Designing a minibinder for an Arm DNA-binding domain from Taibaiella soli

A tryptophan just after the target's first residue marks one end of the binding site, which continues across a β-sheet to a loop bearing more tryptophans. The target is an Arm DNA-binding domain-containing protein from Taibaiella soli, possibly just one domain of it. All structures here are predicted, and every binding outcome is inferred from them without measurement.

Target sequence: MWESFSLLFYLKKPKKYVDGPRYVYMRITVNELIHEISCKRMWDPKRWNPWKQRASGHQEDAKALNDYLEILTVKVFNARVELYNANQDITAAAIKKIIAPCVSRKDKDSLSRMHVARE

Starting binder, 70 residues: SLRRKVKRFARRAARIANFKFFNENREPMTLEETLEFLETADEKTLRKFYRFYRAAYEAYRDIFEEEEQQ

In silico complex, binder last:
């Protein structure tokens, strides 16, 4: 059961993009298969470090985004562990299905419920 | 050769944040462990690893090539 696994955060260009903020997306690759999901956060490309895959700078909004991306990273790896413990195939699609409910458009009720109900 | 090519991808992949390779015992492999394994892997196994590394690398290449245009 050999497996390659990667998780990439990047700012996705919408169709006919000229300039302005973009949505942060995460790309989950397991072996040869790729699935993407929106992180439901917009960010300014001029304040993004694509090499580090994180917001640049030390402002509170940048720190908050980066903390959120770290939370998502932990949840993705925990989803992998969950699939393994359930003797299920570890695929990008299966991981995406597990974590999609944890990703919210706003950080109000969904994020609070996620912290209470799950690690 | 295929072995040399796959080892090159393995070295590149080791520098990618959040890229991991897991062995049959669910353990993440270090670069040293991966290279040692690839040294004696048969051709079928080398082709499998090459496909894995290529898929991961292409995902990152598209992003970085887009950012490096000047």

The binder is mostly helical, with a short strand that pairs with the target's sheet. Replacements always refer to the binder, and each round is built on and compared with the best design so far.

In the first round, the binder bearing A59P is predicted to stick to the target better. The loop alanine only grazes target L8 and R27, whereas proline rests against both and reaches Y10. Its ring probably fills this patch while stiffening the loop. Binder A55 also gains a backbone hydrogen bond to target R27, although binder N18 loses its pairing with target L7. A59P is kept.

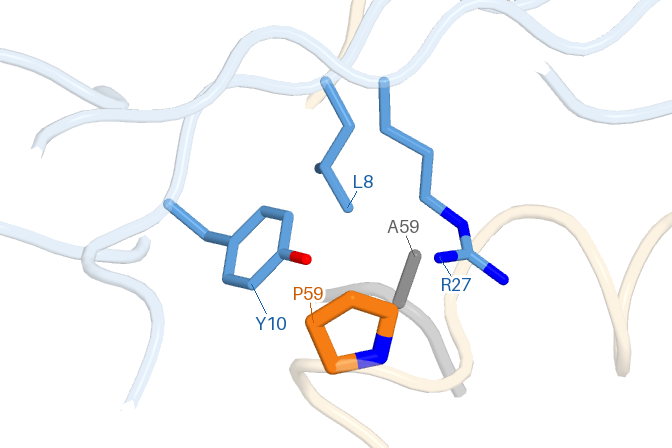
A59P beside target L8, Y10 and R27, with the old binder laid onto the new pose (old side chain gray, new orange, target blue). Each close-up shows one of several predicted models, with close polar atoms joined by dashes; the description keeps to bonds found in a majority of the models.

With R26Q/R51A/Y60P, predicted binding is far worse, and no reliable pose emerges. Beforehand, binder R26 lies against target Y84, R51 forms a salt bridge with target E32, and Y60 hydrogen-bonds to target W48 and the F9 backbone. Losing the tyrosine or the charge pair could be costly, but their effects cannot be separated.

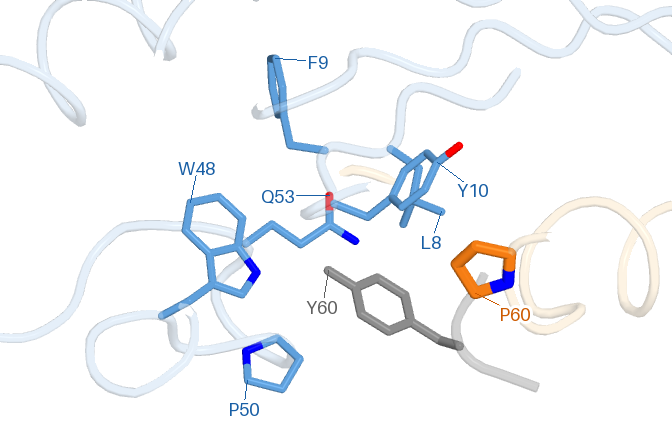
Y60P laid onto the earlier pose, near target L8, F9, Y10, W48, P50 and Q53.

R26N makes an about equivalent binder in the prediction. The loop asparagine keeps the contact with target Y84 and adds a hydrogen bond to R80, while binder E24 leaves target W2. The exchange brings no clear gain and is not adopted here.

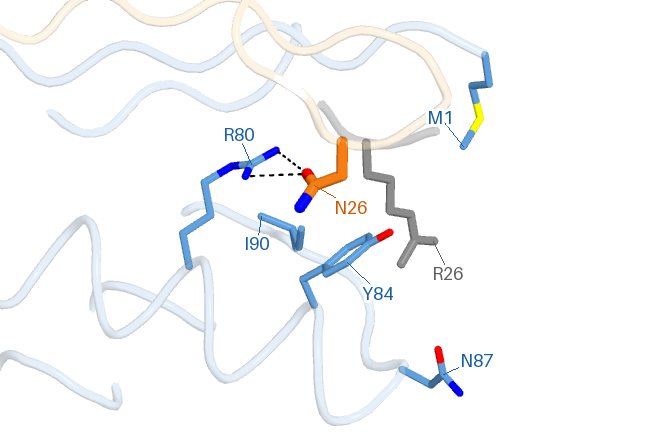
R26N with target M1, R80, Y84, N87 and I90.

Taken on its own, A55G appears to strongly disfavor predicted binding, leaving no dependable pose. The alanine, in the third helix, touches target I34 and bonds to R27 through its backbone. Glycine removes the methyl group and may loosen the helix in this version of the binder.

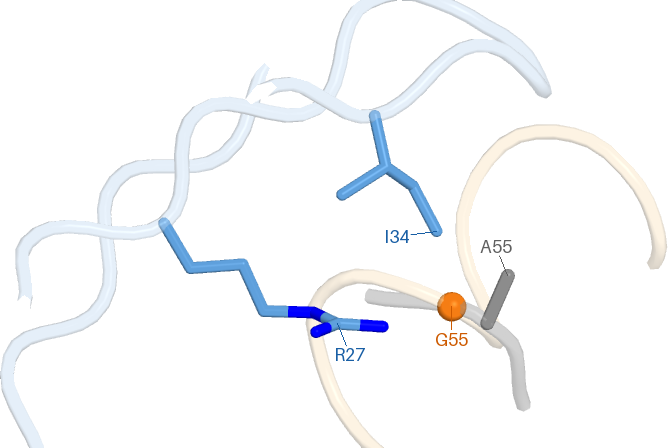
A55G laid onto the earlier pose, near target R27 and I34.

Given N18V/F22M/E24K, predicted binding drops sharply and the complex cannot be placed with confidence. Binder N18 and E24 previously touch target F77 and W2, respectively. F22, on the strand, pairs with target E3 and lies against F5 and R80. Its flat ring may suit that surface better than flexible methionine, though any of these replacements could be responsible.

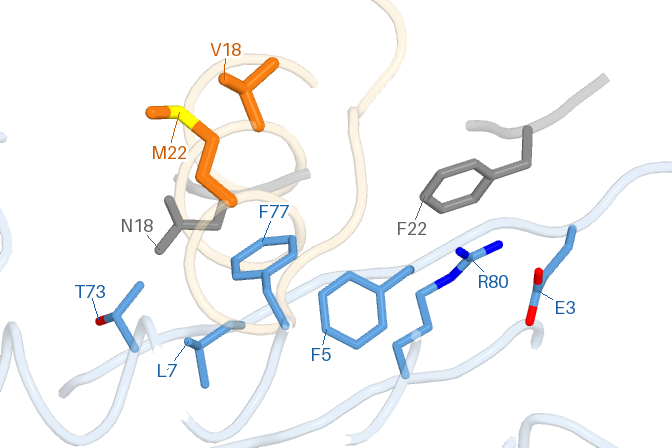
F22M and N18V laid onto the earlier pose, near target E3, F5, L7, T73, F77 and R80.

The binder bearing N18F/E58T is predicted to stick less well, again without a trustworthy pose. These loop positions start with N18 against target F77 and E58 skimming target R27. The phenylalanine might crowd the sheet's edge, or the lost negative charge might matter.

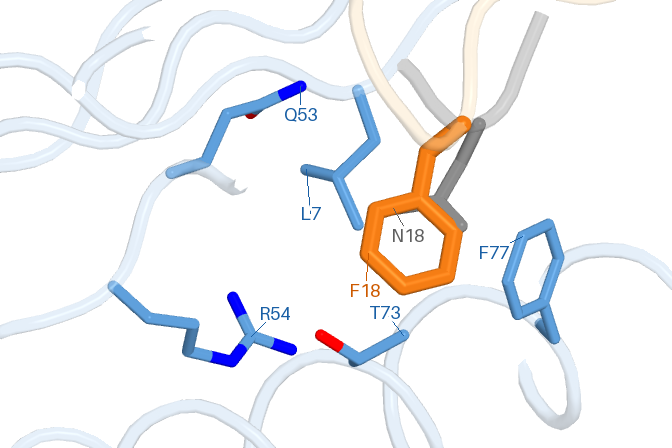
N18F with target L7, Q53, R54, T73 and F77.

For F37M, predicted binding is about the same. Both side chains reach from the second helix to target W2, suggesting that this contact does not require an aromatic ring. The best design so far still carries only A59P.

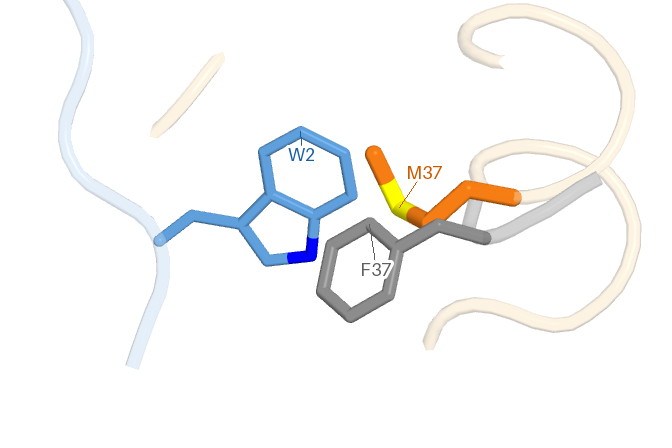
F37M beside target W2.

F21V/R26N/A55G makes a better binder in the prediction. On the strand, valine only brushes target W2, E3 and S4, which phenylalanine covered. N26 again bonds to target R80, G55 keeps the backbone bond to target R27, and N18 regains its pairing with target L7. R26N alone is neutral and A55G alone is very unfavorable, so context evidently matters. The smaller side chains may let the binder settle differently against the sheet. All three are carried forward.

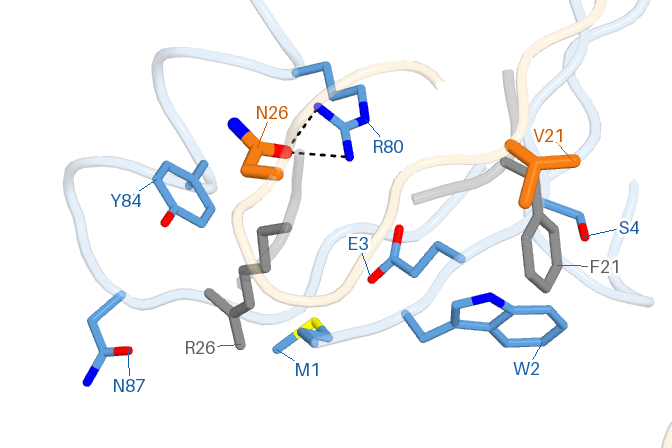
R26N and F21V with target M1, W2, E3, S4, R80, Y84 and N87.

By itself, E58D appears to disfavor predicted binding. Both acidic side chains barely reach target R27, and the binder even gains contacts elsewhere, so the contacts do not explain the decline.

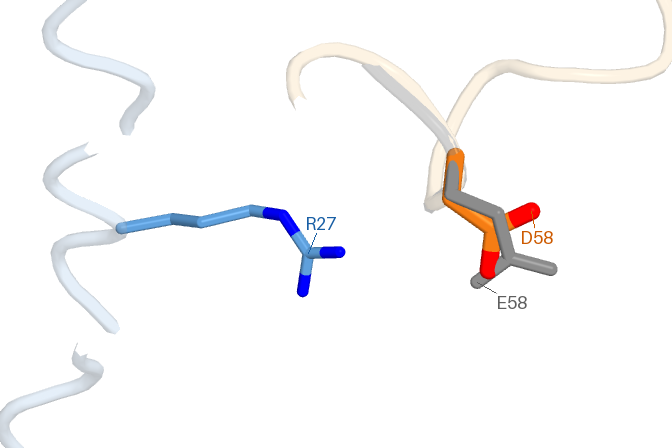
E58D beside target R27.

With A56I, predicted binding falls steeply. Alanine in the third helix sits against target T29 and forms a backbone hydrogen bond to R27. Isoleucine loses both and meets target S6 instead, while binder Y60 loses its hold on target Y10 and W48. The branched side chain is probably too bulky for this close approach.

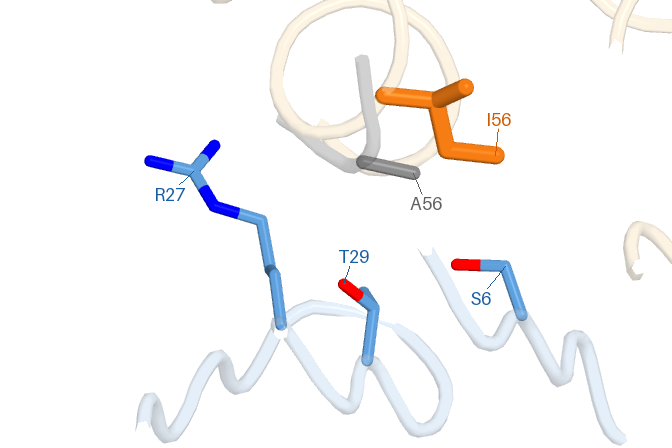
A56I with target S6, R27 and T29.

The binder bearing F19W/F52M is predicted to stick less well. On the strand, tryptophan gains a hydrogen bond to target S4 but gives up L8. In the third helix, F52 spreads across target S4, F5, S6, T29 and N31, whereas methionine retains only S4 and N31. That shrunken footprint is a plausible cause, though W19 may contribute.

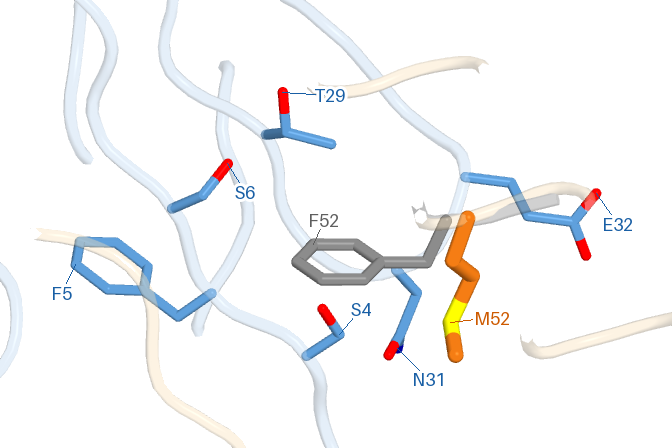
F52M with target S4, F5, S6, T29, N31 and E32.

For E24S/P59E, predicted binding is far worse, with no credible pose. Binder E24 has been resting on target M1, with a backbone bond between them. Glutamate at 59 puts a flexible, charged group where proline fits against target L8, Y10 and R27. Losing the proline would be expected to hurt, given the first round, but E24S is not tested separately.

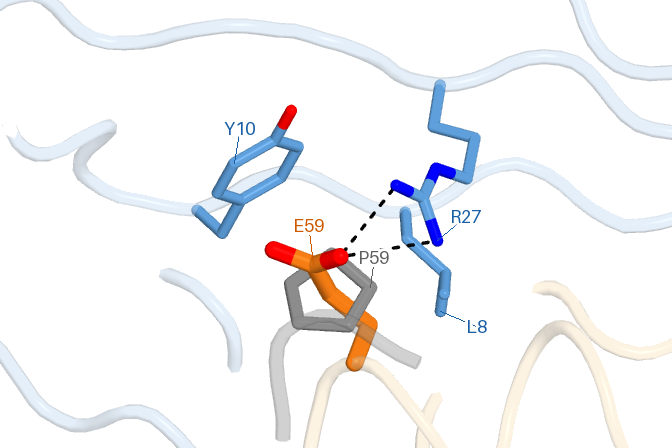
P59E with target L8, Y10 and R27.

F37L/D62E makes a better binder in the prediction. Leucine meets target W2 as phenylalanine does, and position 62, in the fourth helix, has no lasting target contact either way. Binder Y60 picks up target Q53. Glutamate generally suits helices better than aspartate, but the contacts leave the gain largely unexplained. Both replacements are kept.

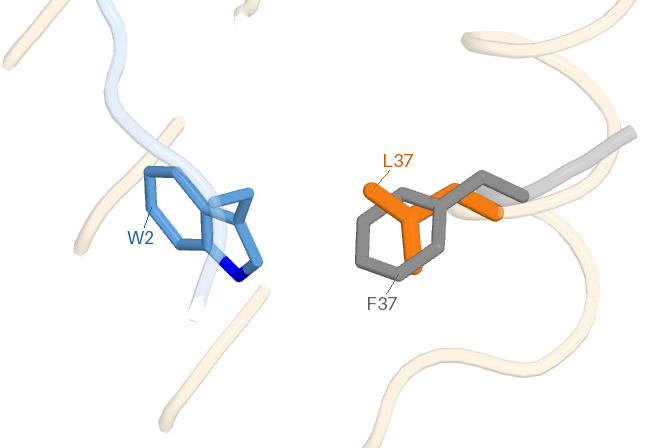
F37L beside target W2.

Taken together, T34I/L37F appears to favor predicted binding. Phenylalanine returns to target W2, and binder position 34, also in the second helix, stays off the target. Binder Y57 now hydrogen-bonds to target S6 and lies against S6 and L8, which binder F19 vacates. The isoleucine may alter the binder's internal packing, though neither replacement can be credited alone. Both are carried forward.

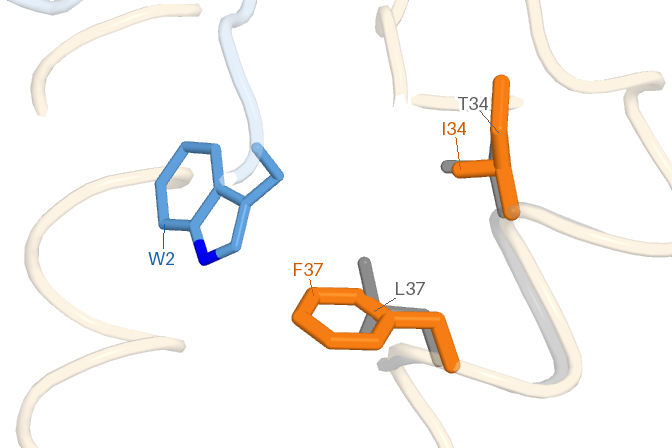
L37F and T34I, with target W2.

Given Y57F, predicted binding drops. Without its hydroxyl, this third-helix residue loses the hydrogen bond to target S6 and only skims L8. Binder F19 returns to those residues, but A56 loses its backbone bond to target R27. The hydroxyl probably helps hold the helix in position.

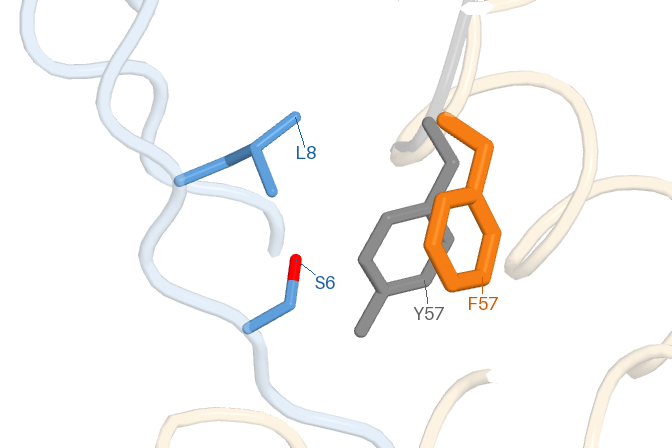
Y57F with target S6 and L8.

The binder bearing F52Q/Y60N is predicted to stick far less well, and no convincing pose is found. Smaller amides replace the F52 ring on the target's sheet and the Y60 ring against target L8, Y10 and P50. They probably cannot cover those surfaces, though the individual costs are unknown.

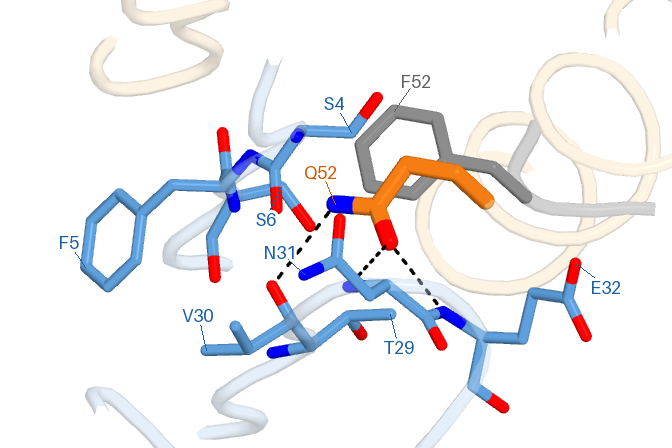
F52Q with target S4, F5, S6, T29, V30, N31 and E32.

The best design overall comes from the T34I/L37F round and differs from the start by F21V/R26N/T34I/A55G/A59P/D62E. It is predicted to bind far better than the starting binder, with a confidently modelled interface.

Final sequence: SLRRKVKRFARRAARIANFKVFNENNEPMTLEEILEFLETADEKTLRKFYRFYRGAYEPYREIFEEEEQQ

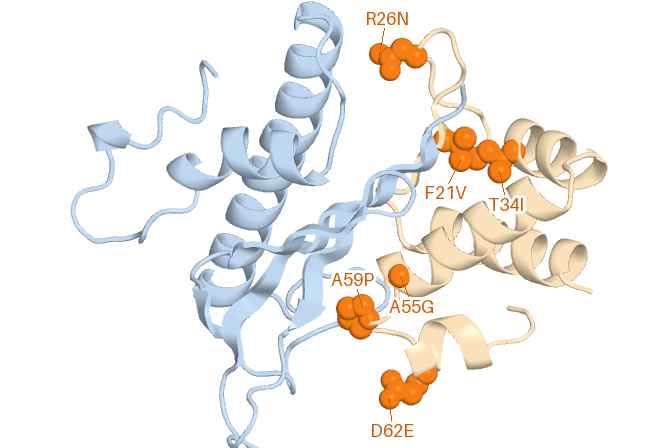
The final complex, with the target pale blue, the binder pale orange and side chains that differ from the start as orange spheres.

The predictions favor a binder whose residues 18, 20 and 22 pair through their backbones with target L7, F5 and E3, and whose third helix lies close against the sheet. Single replacements support a small alanine at binder position 56 near target T29, tyrosine at 57 to bond with target S6, glutamate over aspartate at 58, and proline at 59 against target L8, Y10 and R27. Target W2 accepts phenylalanine, methionine or leucine from binder position 37.

The aromatic rings of binder F22, F52 and Y60 and the salt bridge from binder R51 to target E32 also look worth keeping, although they are only ever replaced in combinations. The predictions argue against bulk at 56, removing the hydroxyl at 57, and introducing glycine at 55 alone, since it fares well only alongside F21V/R26N.